Phe100 is the residue to find first on this target: an aromatic side chain on a helix, with the nonpolar Ile97 and Val103 on the same helix and Met95 in the loop before it. The target is a CheY-like receiver domain from Parafilimonas, a member of a family known for phosphorylation-controlled signalling. Further along the site, the strand residues Gly110, Tyr111 and Ile112 lead towards a second helix carrying His120, Glu123 and Lys127, so the chemistry shifts from greasy to polar and charged.

The binder is a nanobody, numbered sequentially along the chain shown. Every structure and outcome below comes from a structure prediction model; no assay has measured any of this binding.

Target sequence: MPVFKKALFVDDDVIAINISERLLTFNGFAEEVVAKTDGEQAKAFLLHNKADLPDIIFVDLYMSIMSGVEFIKWLNTWQAKENLHVPVYVLSSSMSIDDFNLVSKHQISGYIVKPLTSGHLKEITTKHANKLHHFLKLY

Starting nanobody, the first reference: QVQLVESGGALVQPGGSLRLSCAASGFTLGSYVSRWYRQAPGKEREWVAGMGINPDYTSYEDSVKGRFTISRDDARNTVYLQMNSLKPEDTAVYYCNVLGPVGYWGQGTQVTVSS

The two are predicted to dock like this:
Amino acid sequence: MPVFKKALFVDDDVIAINISERLLTFNGFAEEVVAKTDGEQAKAFLLHNKADLPDIIFVDLYMSIMSGVEFIKWLNTWQAKENLHVPVYVLSSSMSIDDFNLVSKHQISGYIVKPLTSGHLKEITTKHANKLHHFLKLY
Amino acid sequence: QVQLVESGGALVQPGGSLRLSCAASGFTLGSYVSRWYRQAPGKEREWVAGMGINPDYTSYEDSVKGRFTISRDDARNTVYLQMNSLKPEDTAVYYCNVLGPVGYWGQGTQVTVSS
């Protein structure tokens, strides 16, 4: 059984999207993966699908139309306004000073140096399994 | 087991200094981005300072620049927040946070600045 029903994956690299979709589904991490190639498309998707939001978001920092940082800033504000708490995981090709400056003060659930791996998915699964276990105890 | 434990919170007078510690166990702190947050009563938790994997990469919230310094001791697996020239508005619970493929939070340590 997949850990998540729906994952949103935002990256302008179509090859990276295809690899990540297979990784997420083959590891039983997500039942469905929705991919968007820029921050504006991801923003539009979220606004249009408020009744069926993704359970988890992965976003690449560097995208041409709406950068990952611009998207994360919008997402943090929008989620606060709507009282939403969808976890956001940032992907980057490096641990540069520019990456640090971008992620240091933003609210994100994790920061992953590419490539995304089964090990990363296992860590995320373990973190969220603990929260799911607590939720089930309340019911 | 991954754990972060803050310590060093105390009652201090305005203008005073305090050093907070965040000791990590179950992982190597220097492989993660380290951050300090604070939460005043009735307020949302706010970011205060951050340090990258490279300890030369530091960033501070504007109201604490020049007064607060984040540092890391890799041998002790501990990150610090040196707080100087403390003001009543610095009163809060201070939280240590680390960020890698997942994030971890400490339980917080209370800092009170009052005459």

In the starting model, binder residues Val33, Tyr57 and Ser59 pack against target Phe100. Ile53 reaches Met95, Leu99 lies against Ile108, Gly110 and Tyr111, and Pro101 and Val102 meet the second helix. Each mutant below is compared with the current reference, which changes only when a mutant does better.

### Mutant 1: G50N + L99Y + V102Y

This mutant places asparagine in CDR2 and two tyrosines in CDR3. Predicted affinity falls sharply. In the reference, Gly50 lightly touches target Phe100 and Ser104, Leu99 packs on Ile108, Gly110 and Tyr111, and Val102 packs on Glu123 and Ile124. The model finds no dependable placement for the mutant, so its new contacts cannot be read. All three replacements are larger, and crowding may be part of the problem. The reference stays.

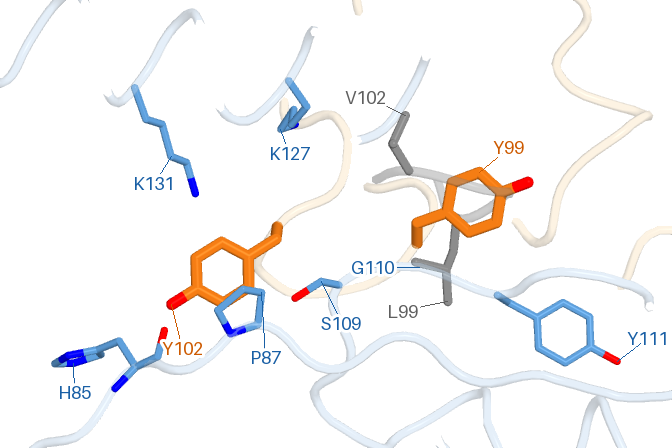
L99Y and V102Y laid onto the earlier design's pose, with the old side chains gray, the new ones orange and target residues including Tyr111 and Lys127 blue. Here and below, any dashes link polar atoms that lie close in one sampled model; the text follows the consensus of the predictions, so the two can differ.

### Mutant 2: G52Y + P101N + G103S

One CDR2 glycine becomes tyrosine, while CDR3 gains asparagine and serine. The combination is predicted to be beneficial. Gly52 only grazes Phe100, whereas Tyr52 packs on Met95, Ile97 and Phe100 and its side chain hydrogen-bonds to the backbone of Met95. Asn101 exchanges proline's packing on His120 and Glu123 for packing on Ile112 and a hydrogen bond to Glu123. Ser103 packs on Ser109 and pairs with it backbone to backbone, keeping the earlier backbone hydrogen bond to Lys127. Ile53 loses Met95 and Tyr57 loses Ser96. Tyrosine's ring and hydroxyl probably suit this mixed surface, but the substitutions' shares cannot be separated. All three enter the reference.

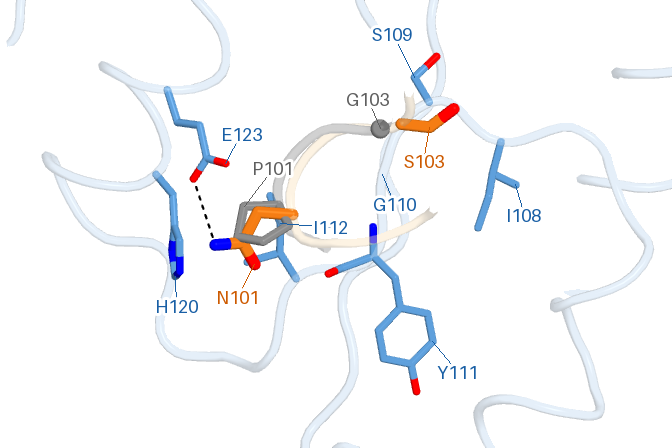
P101N and G103S beside target residues Ser109, Ile112, His120 and Glu123.

### Mutant 3: R35P + Y52F + Y104Q

Here CDR1 receives proline, CDR2 phenylalanine and CDR3 glutamine. The modelled interface deteriorates severely. In the reference, Arg35 packs on Ser104 and hydrogen-bonds to the backbones of Ser104 and His106; Tyr52 holds Met95, Ile97 and Phe100; Tyr104 packs on Lys127. None of this survives as a trustworthy pose. Phenylalanine keeps the ring of Tyr52 but lacks the hydroxyl needed for its hydrogen bond to Met95, a possible contribution among three simultaneous changes. The reference is unchanged.

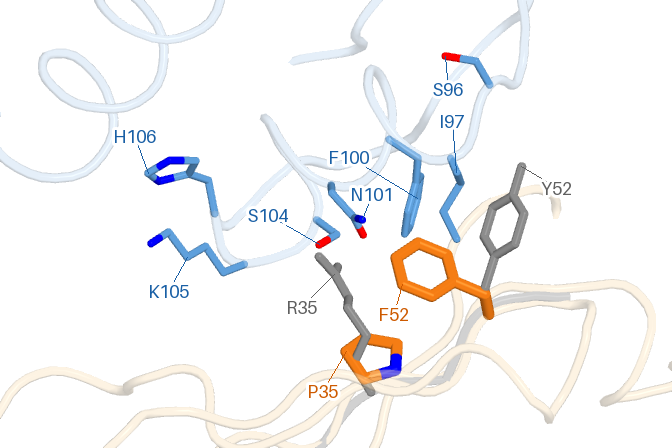
R35P and Y52F laid onto the earlier design's pose, near target residues Ile97, Phe100, Ser104 and His106.

### Mutant 4: Y52K + L99G + Y104E

Lysine now occupies CDR2 position 52, with glycine and glutamate in CDR3. The set is computed to be strongly unfavorable. Tyr52 and Leu99 both pack on Phe100 in the reference, Leu99 also covering Ile108, Gly110 and Tyr111, while Tyr104 rests on Lys127. The mutant's placement is too uncertain to show replacements. Glycine has no side chain with which to cover what Leu99 covered, so lost nonpolar packing is a reasonable suspect. The reference carries on as before.

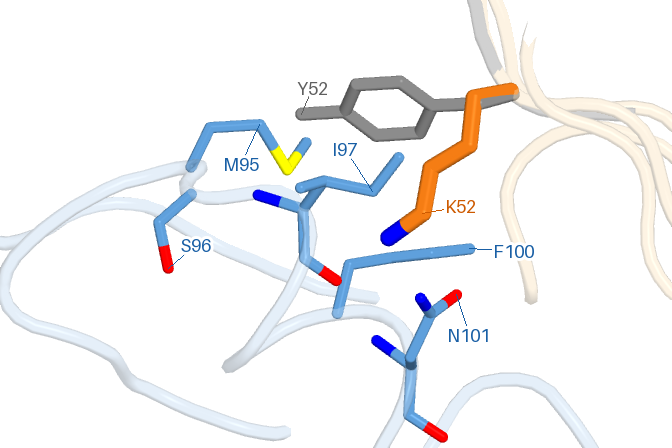
Y52K laid onto the earlier design's pose, near target residues Met95, Ile97 and Phe100.

### Mutant 5: R35V + V102L + Y104M

These substitutions put nonpolar side chains at one CDR1 and two CDR3 positions. They are predicted to be very harmful together. The reference uses Arg35 at Ser104 and His106, Val102 against Tyr89, Glu123 and Ile124, and Tyr104 against Lys127. With the mutant, the model loses its confident arrangement. The old contacts show what was at stake but do not identify which change is responsible, and V102L in particular is a modest swap. Nothing is carried forward.

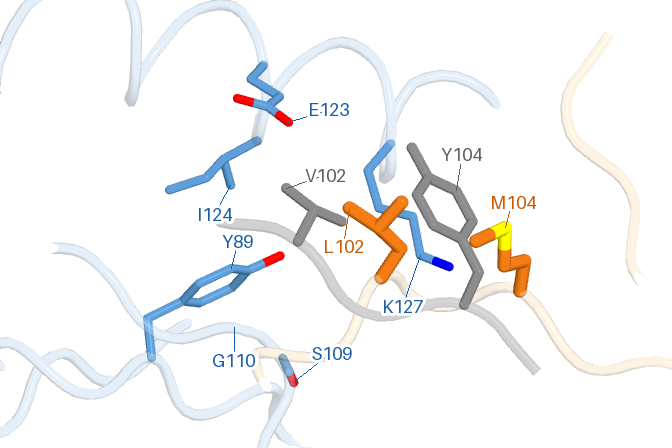
V102L and Y104M laid onto the earlier design's pose, near target residues Tyr89, Glu123, Ile124 and Lys127.

### Mutant 6: Y52Q + I53R + S103G

Two neighbouring CDR2 residues become glutamine and arginine, and Ser103 in CDR3 returns to glycine. Predicted affinity drops by a large margin. Tyr52 is the main CDR2 contact with Met95, Ile97 and Phe100, Ile53 has no lasting contact, and Ser103 meets Ser109 and Lys127. No reliable pose replaces them. Glutamine is polar but not aromatic, so it may cover Phe100 poorly. Gly103 also occurs in the starting design, which does have a pose, so glycine there is not incompatible with one in itself. The reference holds.

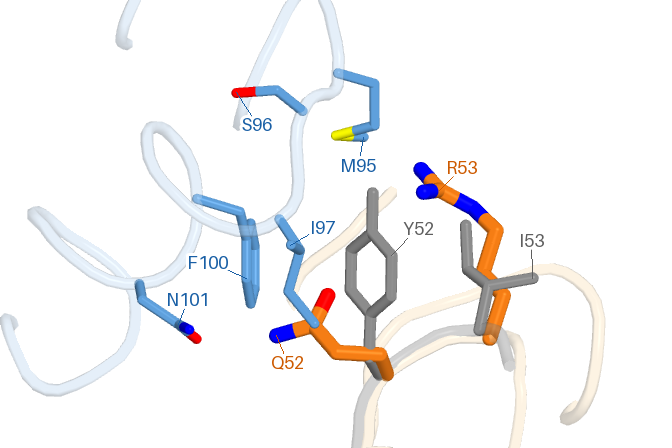
Y52Q and I53R laid onto the earlier design's pose, near target residues Met95, Ile97 and Phe100.

### Mutant 7: V33T + N101R + V102T

Threonine replaces valine in both CDR1 and CDR3, and arginine replaces Asn101. The trio is predicted to be highly deleterious. Val33 packs on Phe100, Asn101 packs on Ile112 and hydrogen-bonds to Glu123, and Val102 lies against Tyr89, Glu123 and Ile124. The mutant gives no contacts that can be trusted. Threonine is close to valine in size but more polar, which may cost something against nonpolar neighbours. The reference remains in place.

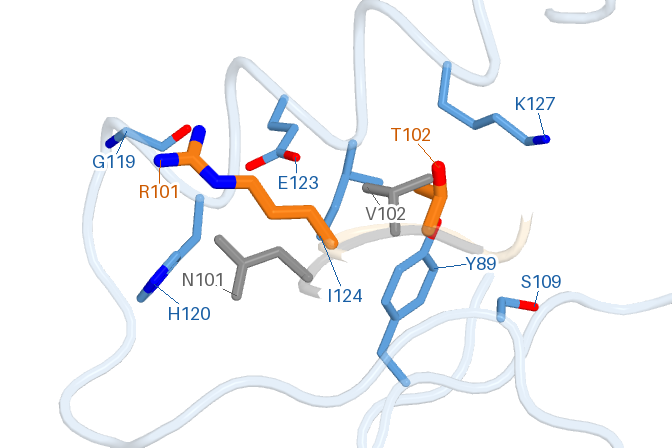
N101R and V102T laid onto the earlier design's pose, near target residues Tyr89, His120, Glu123 and Lys127.

### Mutant 8: Y52L + Y57D + L99I

This mutant trades two CDR2 tyrosines for leucine and aspartate, and Leu99 for isoleucine. The modelled interface worsens plainly, though it keeps a readable pose. Leu52 still packs on Ile97 and Phe100 but gives up Met95, including the hydrogen bond to its backbone. Asp57 retains Ile97, and Ile99 retains Ile108, Gly110 and Tyr111 but leaves Phe100. Asn101 newly packs on Glu123. Leucine has no hydroxyl, so the missing hydrogen bond probably contributes. The substitutions are not adopted.

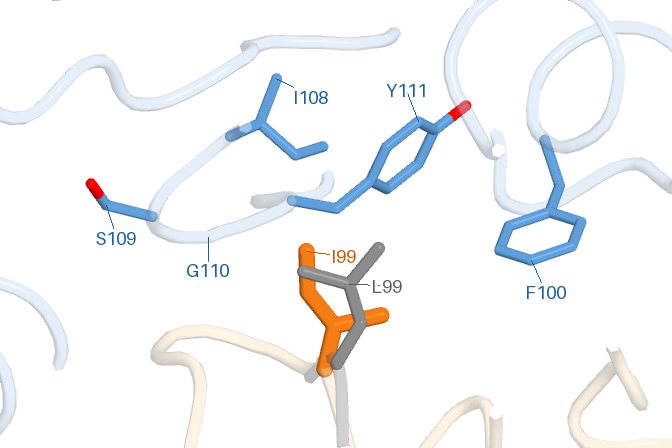
L99I beside target residues Phe100, Ile108, Gly110 and Tyr111.

### Mutant 9: V33I + N54D + N101P

Isoleucine enters CDR1, aspartate enters CDR2, and proline returns at CDR3 position 101. Together they are computed to be very unfavorable. Val33 touches Phe100, Asn54 has no steady partner, and Asn101 packs on Ile112 and hydrogen-bonds to Glu123. Proline's side chain cannot make that hydrogen bond, yet the starting design holds a pose with Pro101. The contacts therefore do not explain so large a loss of confidence. The reference does not change.

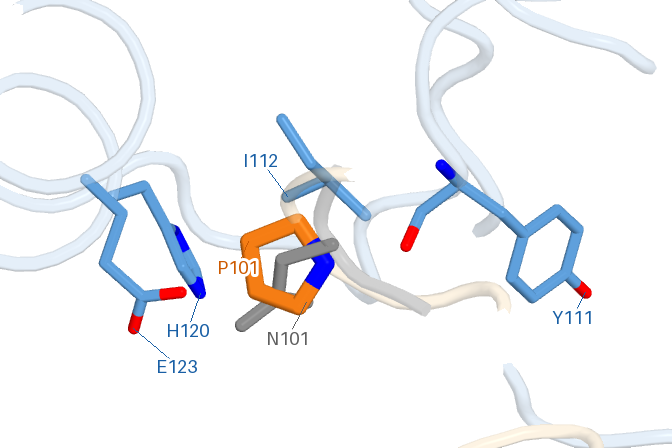
N101P beside target residues Tyr111, Ile112, His120 and Glu123.

### Mutant 10: V33F

A single CDR1 substitution turns valine into phenylalanine. Predicted affinity rises strongly. Val33 packs only on Phe100; Phe33 packs on Met95, Phe100, Val103 and Tyr111. Nearby, Tyr52 adds packing on Ser96 and a hydrogen bond to the backbone of Ile97, and Ser59 hydrogen-bonds to Ser104. The likely reason is size and aromaticity: a larger nonpolar side chain covers more of this greasy patch. Because V33F is the only change, the gain belongs to it, and it joins the reference.

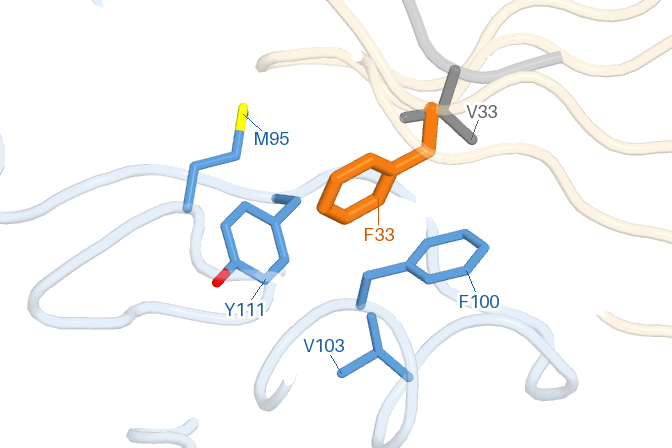
V33F beside target residues Met95, Phe100, Val103 and Tyr111.

### Mutant 11: G50R + M51W + L99R

Two arginines and a tryptophan enter CDR2 and CDR3. The mutant is predicted to be severely harmful. In the reference, Gly50 and Met51 make only light contact around Phe100, while Leu99 packs firmly on Ile108, Gly110 and Tyr111. The model offers no dependable pose after the change. Arginine brings charge to a spot where leucine met largely nonpolar surface, a probable cost, although the CDR2 substitutions could matter too. The reference is retained.

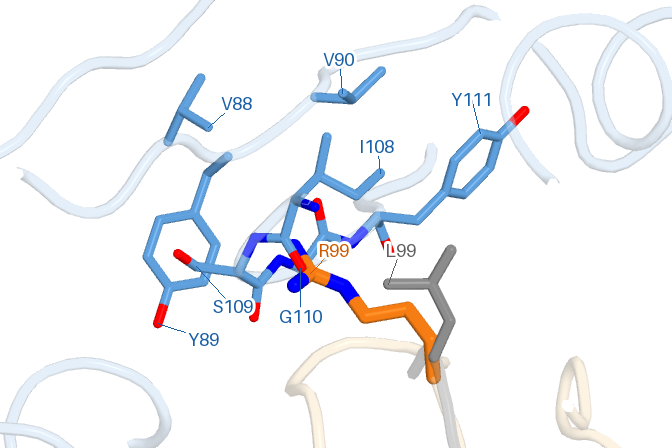
L99R laid onto the earlier design's pose, near target residues Tyr89, Ile108, Gly110 and Tyr111.

### Mutant 12: I53L

Only CDR2 position 53 changes, from isoleucine to leucine. Alone, the substitution is predicted to be deleterious, to a plain rather than drastic degree. Both side chains just brush Met95. The differences appear elsewhere: Phe33 no longer packs on Val103, Tyr52 loses its hydrogen bond to the backbone of Ile97, and Ser59 loses Ser104. Isoleucine and leucine are equally nonpolar, so the direct contact gives no clear reason. Ile53 stays in the reference.

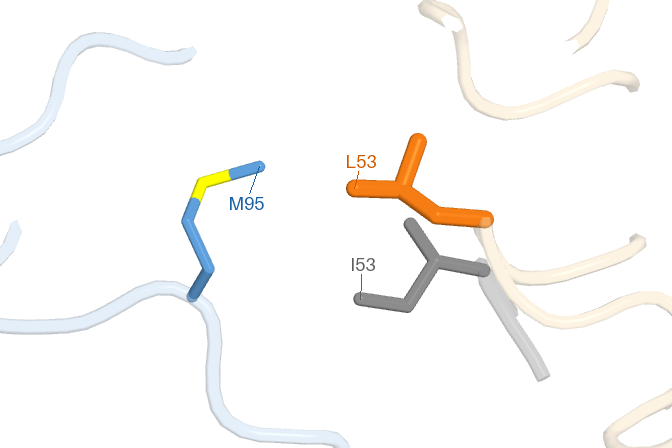
I53L beside target residue Met95.

### Mutant 13: R35M + I53L + N54D

Leucine is tried again at position 53, now with methionine in CDR1 and aspartate beside it in CDR2. The modelled interface improves. Met35 only skims Ser104, giving up Arg35's hydrogen bonds to the backbones of Ser104 and His106. Leu53 now packs on Met95, while position 54 still has no steady contact. Elsewhere, Asn101 adds packing on His120, Trp105 packs on Gln107, and Ser59 loses its hydrogen bond to Ser104. I53L did not help alone, so its partners or their combination must matter, but the contacts do not settle how. All three substitutions are carried forward.

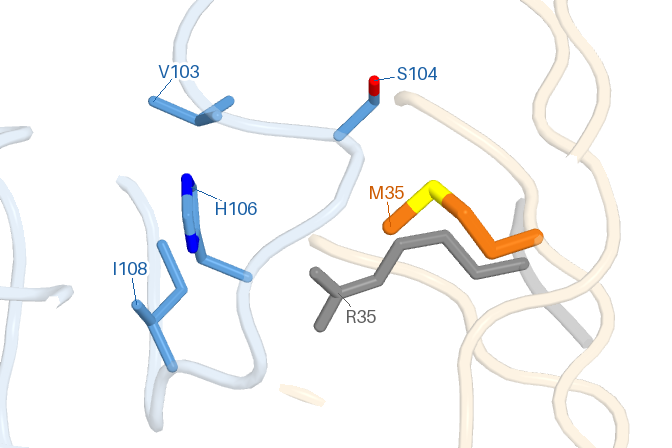
R35M beside target residues Val103, Ser104 and His106.

### Mutant 14: Y32L + L53Y + N101D

Leucine replaces a CDR1 tyrosine, tyrosine replaces Leu53, and aspartate replaces Asn101. Predicted affinity collapses. Tyr32 and Leu53 both meet Met95 in the reference, the first only lightly, and Asn101 packs on His120 and Glu123 with a hydrogen bond to Glu123. No confident arrangement remains. Aspartate puts a negative charge near negative Glu123, a possible source of repulsion; charge cannot be the whole story at 101, since a mutant with positive Arg101 also fared badly. The reference is kept.

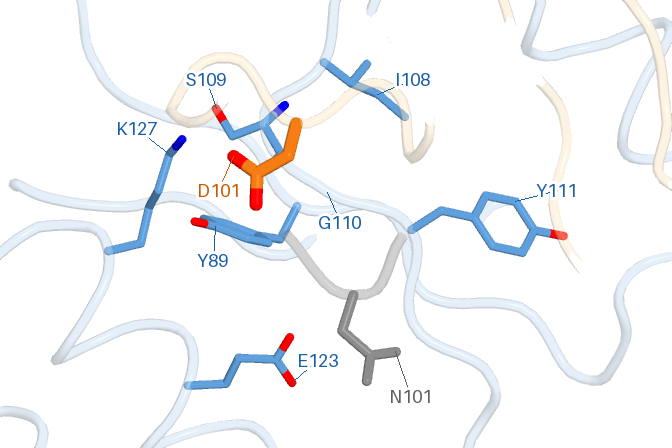
N101D laid onto the earlier design's pose, near target residues Tyr111, Glu123 and Lys127.

### Mutant 15: Y52F + V102H + S103Y

Phenylalanine returns at position 52, accompanied by histidine and tyrosine in CDR3. This group is computed to be heavily unfavorable. Tyr52 spans Met95, Ser96, Ile97 and Phe100; Val102 packs on Tyr89, Glu123, Ile124 and Lys127; Ser103 meets Ser109 and Lys127. The mutant's pose is unreliable. Both CDR3 replacements are bulkier than the originals, so crowding is plausible, but Y52F cannot be judged separately. None of the three is kept.

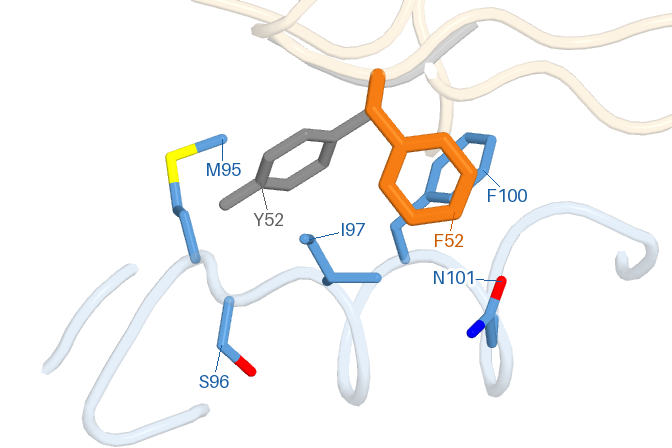
Y52F laid onto the earlier design's pose, near target residues Met95, Ser96, Ile97 and Phe100.

### Mutant 16: S59M + N101Y + V102L

Methionine replaces a CDR2 serine, while tyrosine and leucine enter CDR3. The outcome is predicted to be strongly detrimental. Ser59 makes slight contact with Phe100 and Ser104; Asn101 and Val102 together cover much of the second helix, from His120 to Lys127. That coverage cannot be recovered from the mutant's uncertain model. All three side chains grow, so poor accommodation of bulk is one possible reading. The reference is not replaced.

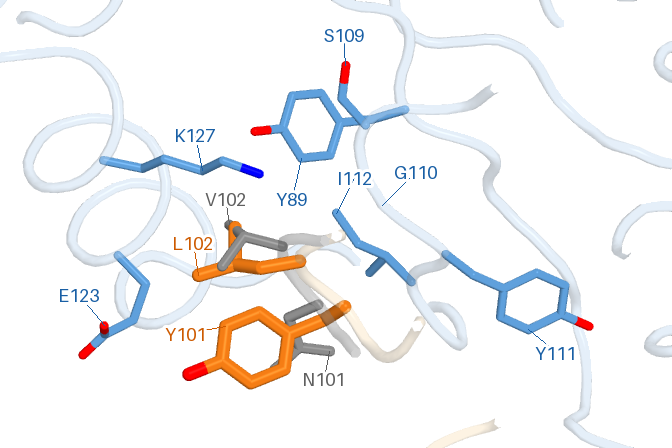
N101Y and V102L beside target residues Tyr89, Ile112, Glu123 and Lys127.

### Mutant 17: Y57K + N101L + S103R

Lysine enters CDR2, and leucine and arginine enter CDR3. The modelled interface deteriorates greatly. Tyr57 packs on Ile97, Asn101 on His120 and Glu123 with its hydrogen bond to the latter, and Ser103 meets Ser109 and Lys127. The model cannot place the mutant convincingly. Arg103 would bring positive charge towards positive Lys127, which may be unfavorable, though the other substitutions could also contribute. The reference stands.

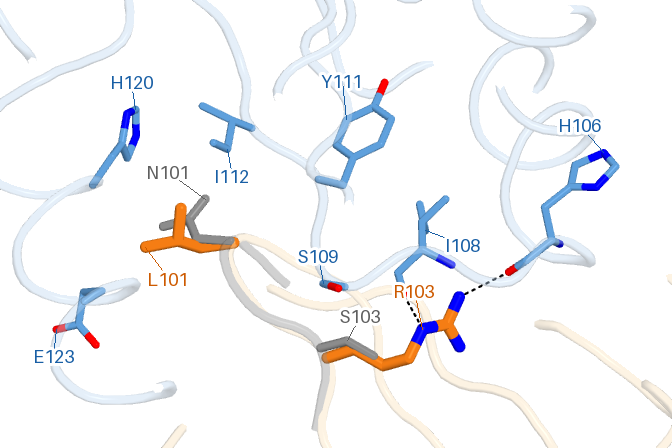
N101L and S103R beside target residues Ser109, Ile112, His120 and Glu123.

### The final design

The best design is the reference set by mutant 13. It differs from the start by V33F, R35M, G52Y, I53L, N54D, P101N and G103S, and its predicted improvement over the start is large.

Final nanobody: QVQLVESGGALVQPGGSLRLSCAASGFTLGSYFSMWYRQAPGKEREWVAGMYLDPDYTSYEDSVKGRFTISRDDARNTVYLQMNSLKPEDTAVYYCNVLGNVSYWGQGTQVTVSS

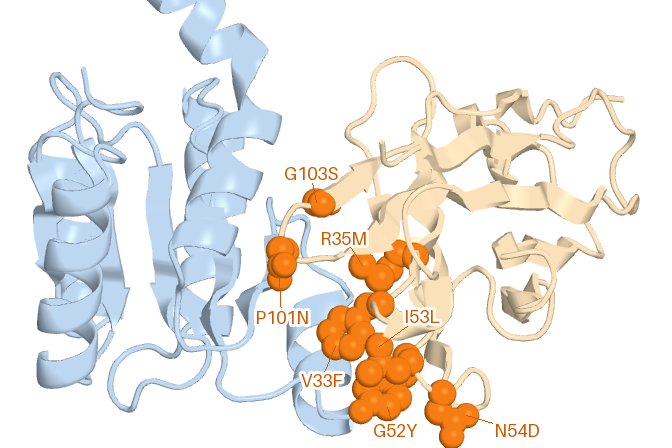
The whole final complex, with the target pale blue, the binder pale orange and the side chains that differ from the start shown as orange spheres.

### What this target wants from a binder

The predictions favor a large aromatic side chain at binder position 33, against target Met95, Phe100, Val103 and Tyr111. This is the clearest lesson, because V33F was tested alone; threonine and isoleucine appeared only in failing combinations. At position 52, tyrosine offers both a ring for Phe100 and a hydrogen bond to the backbone of Met95. Leucine kept a pose but fared worse, and phenylalanine, lysine and glutamine all came in failing groups.

In CDR3, the predictions favor a medium-sized nonpolar residue at 99, where leucine meets Ile108, Gly110 and Tyr111, and compact valine at 102, beside the second helix. Position 101 does best with asparagine, small, polar and uncharged, near His120 and Glu123. Serine at 103 accompanies backbone hydrogen bonds to Ser109 and Lys127. No replacement tried at these positions improved on the final residues, but always in company, so individual blame stays uncertain.

Positions 35, 53 and 54 call for more caution. Methionine, leucine and aspartate helped as a set, while I53L alone was unfavorable, so these are best treated as linked. What the predictions advise against is charge or lost packing at 99, added bulk at 102, and altering several CDR3 contacts at once.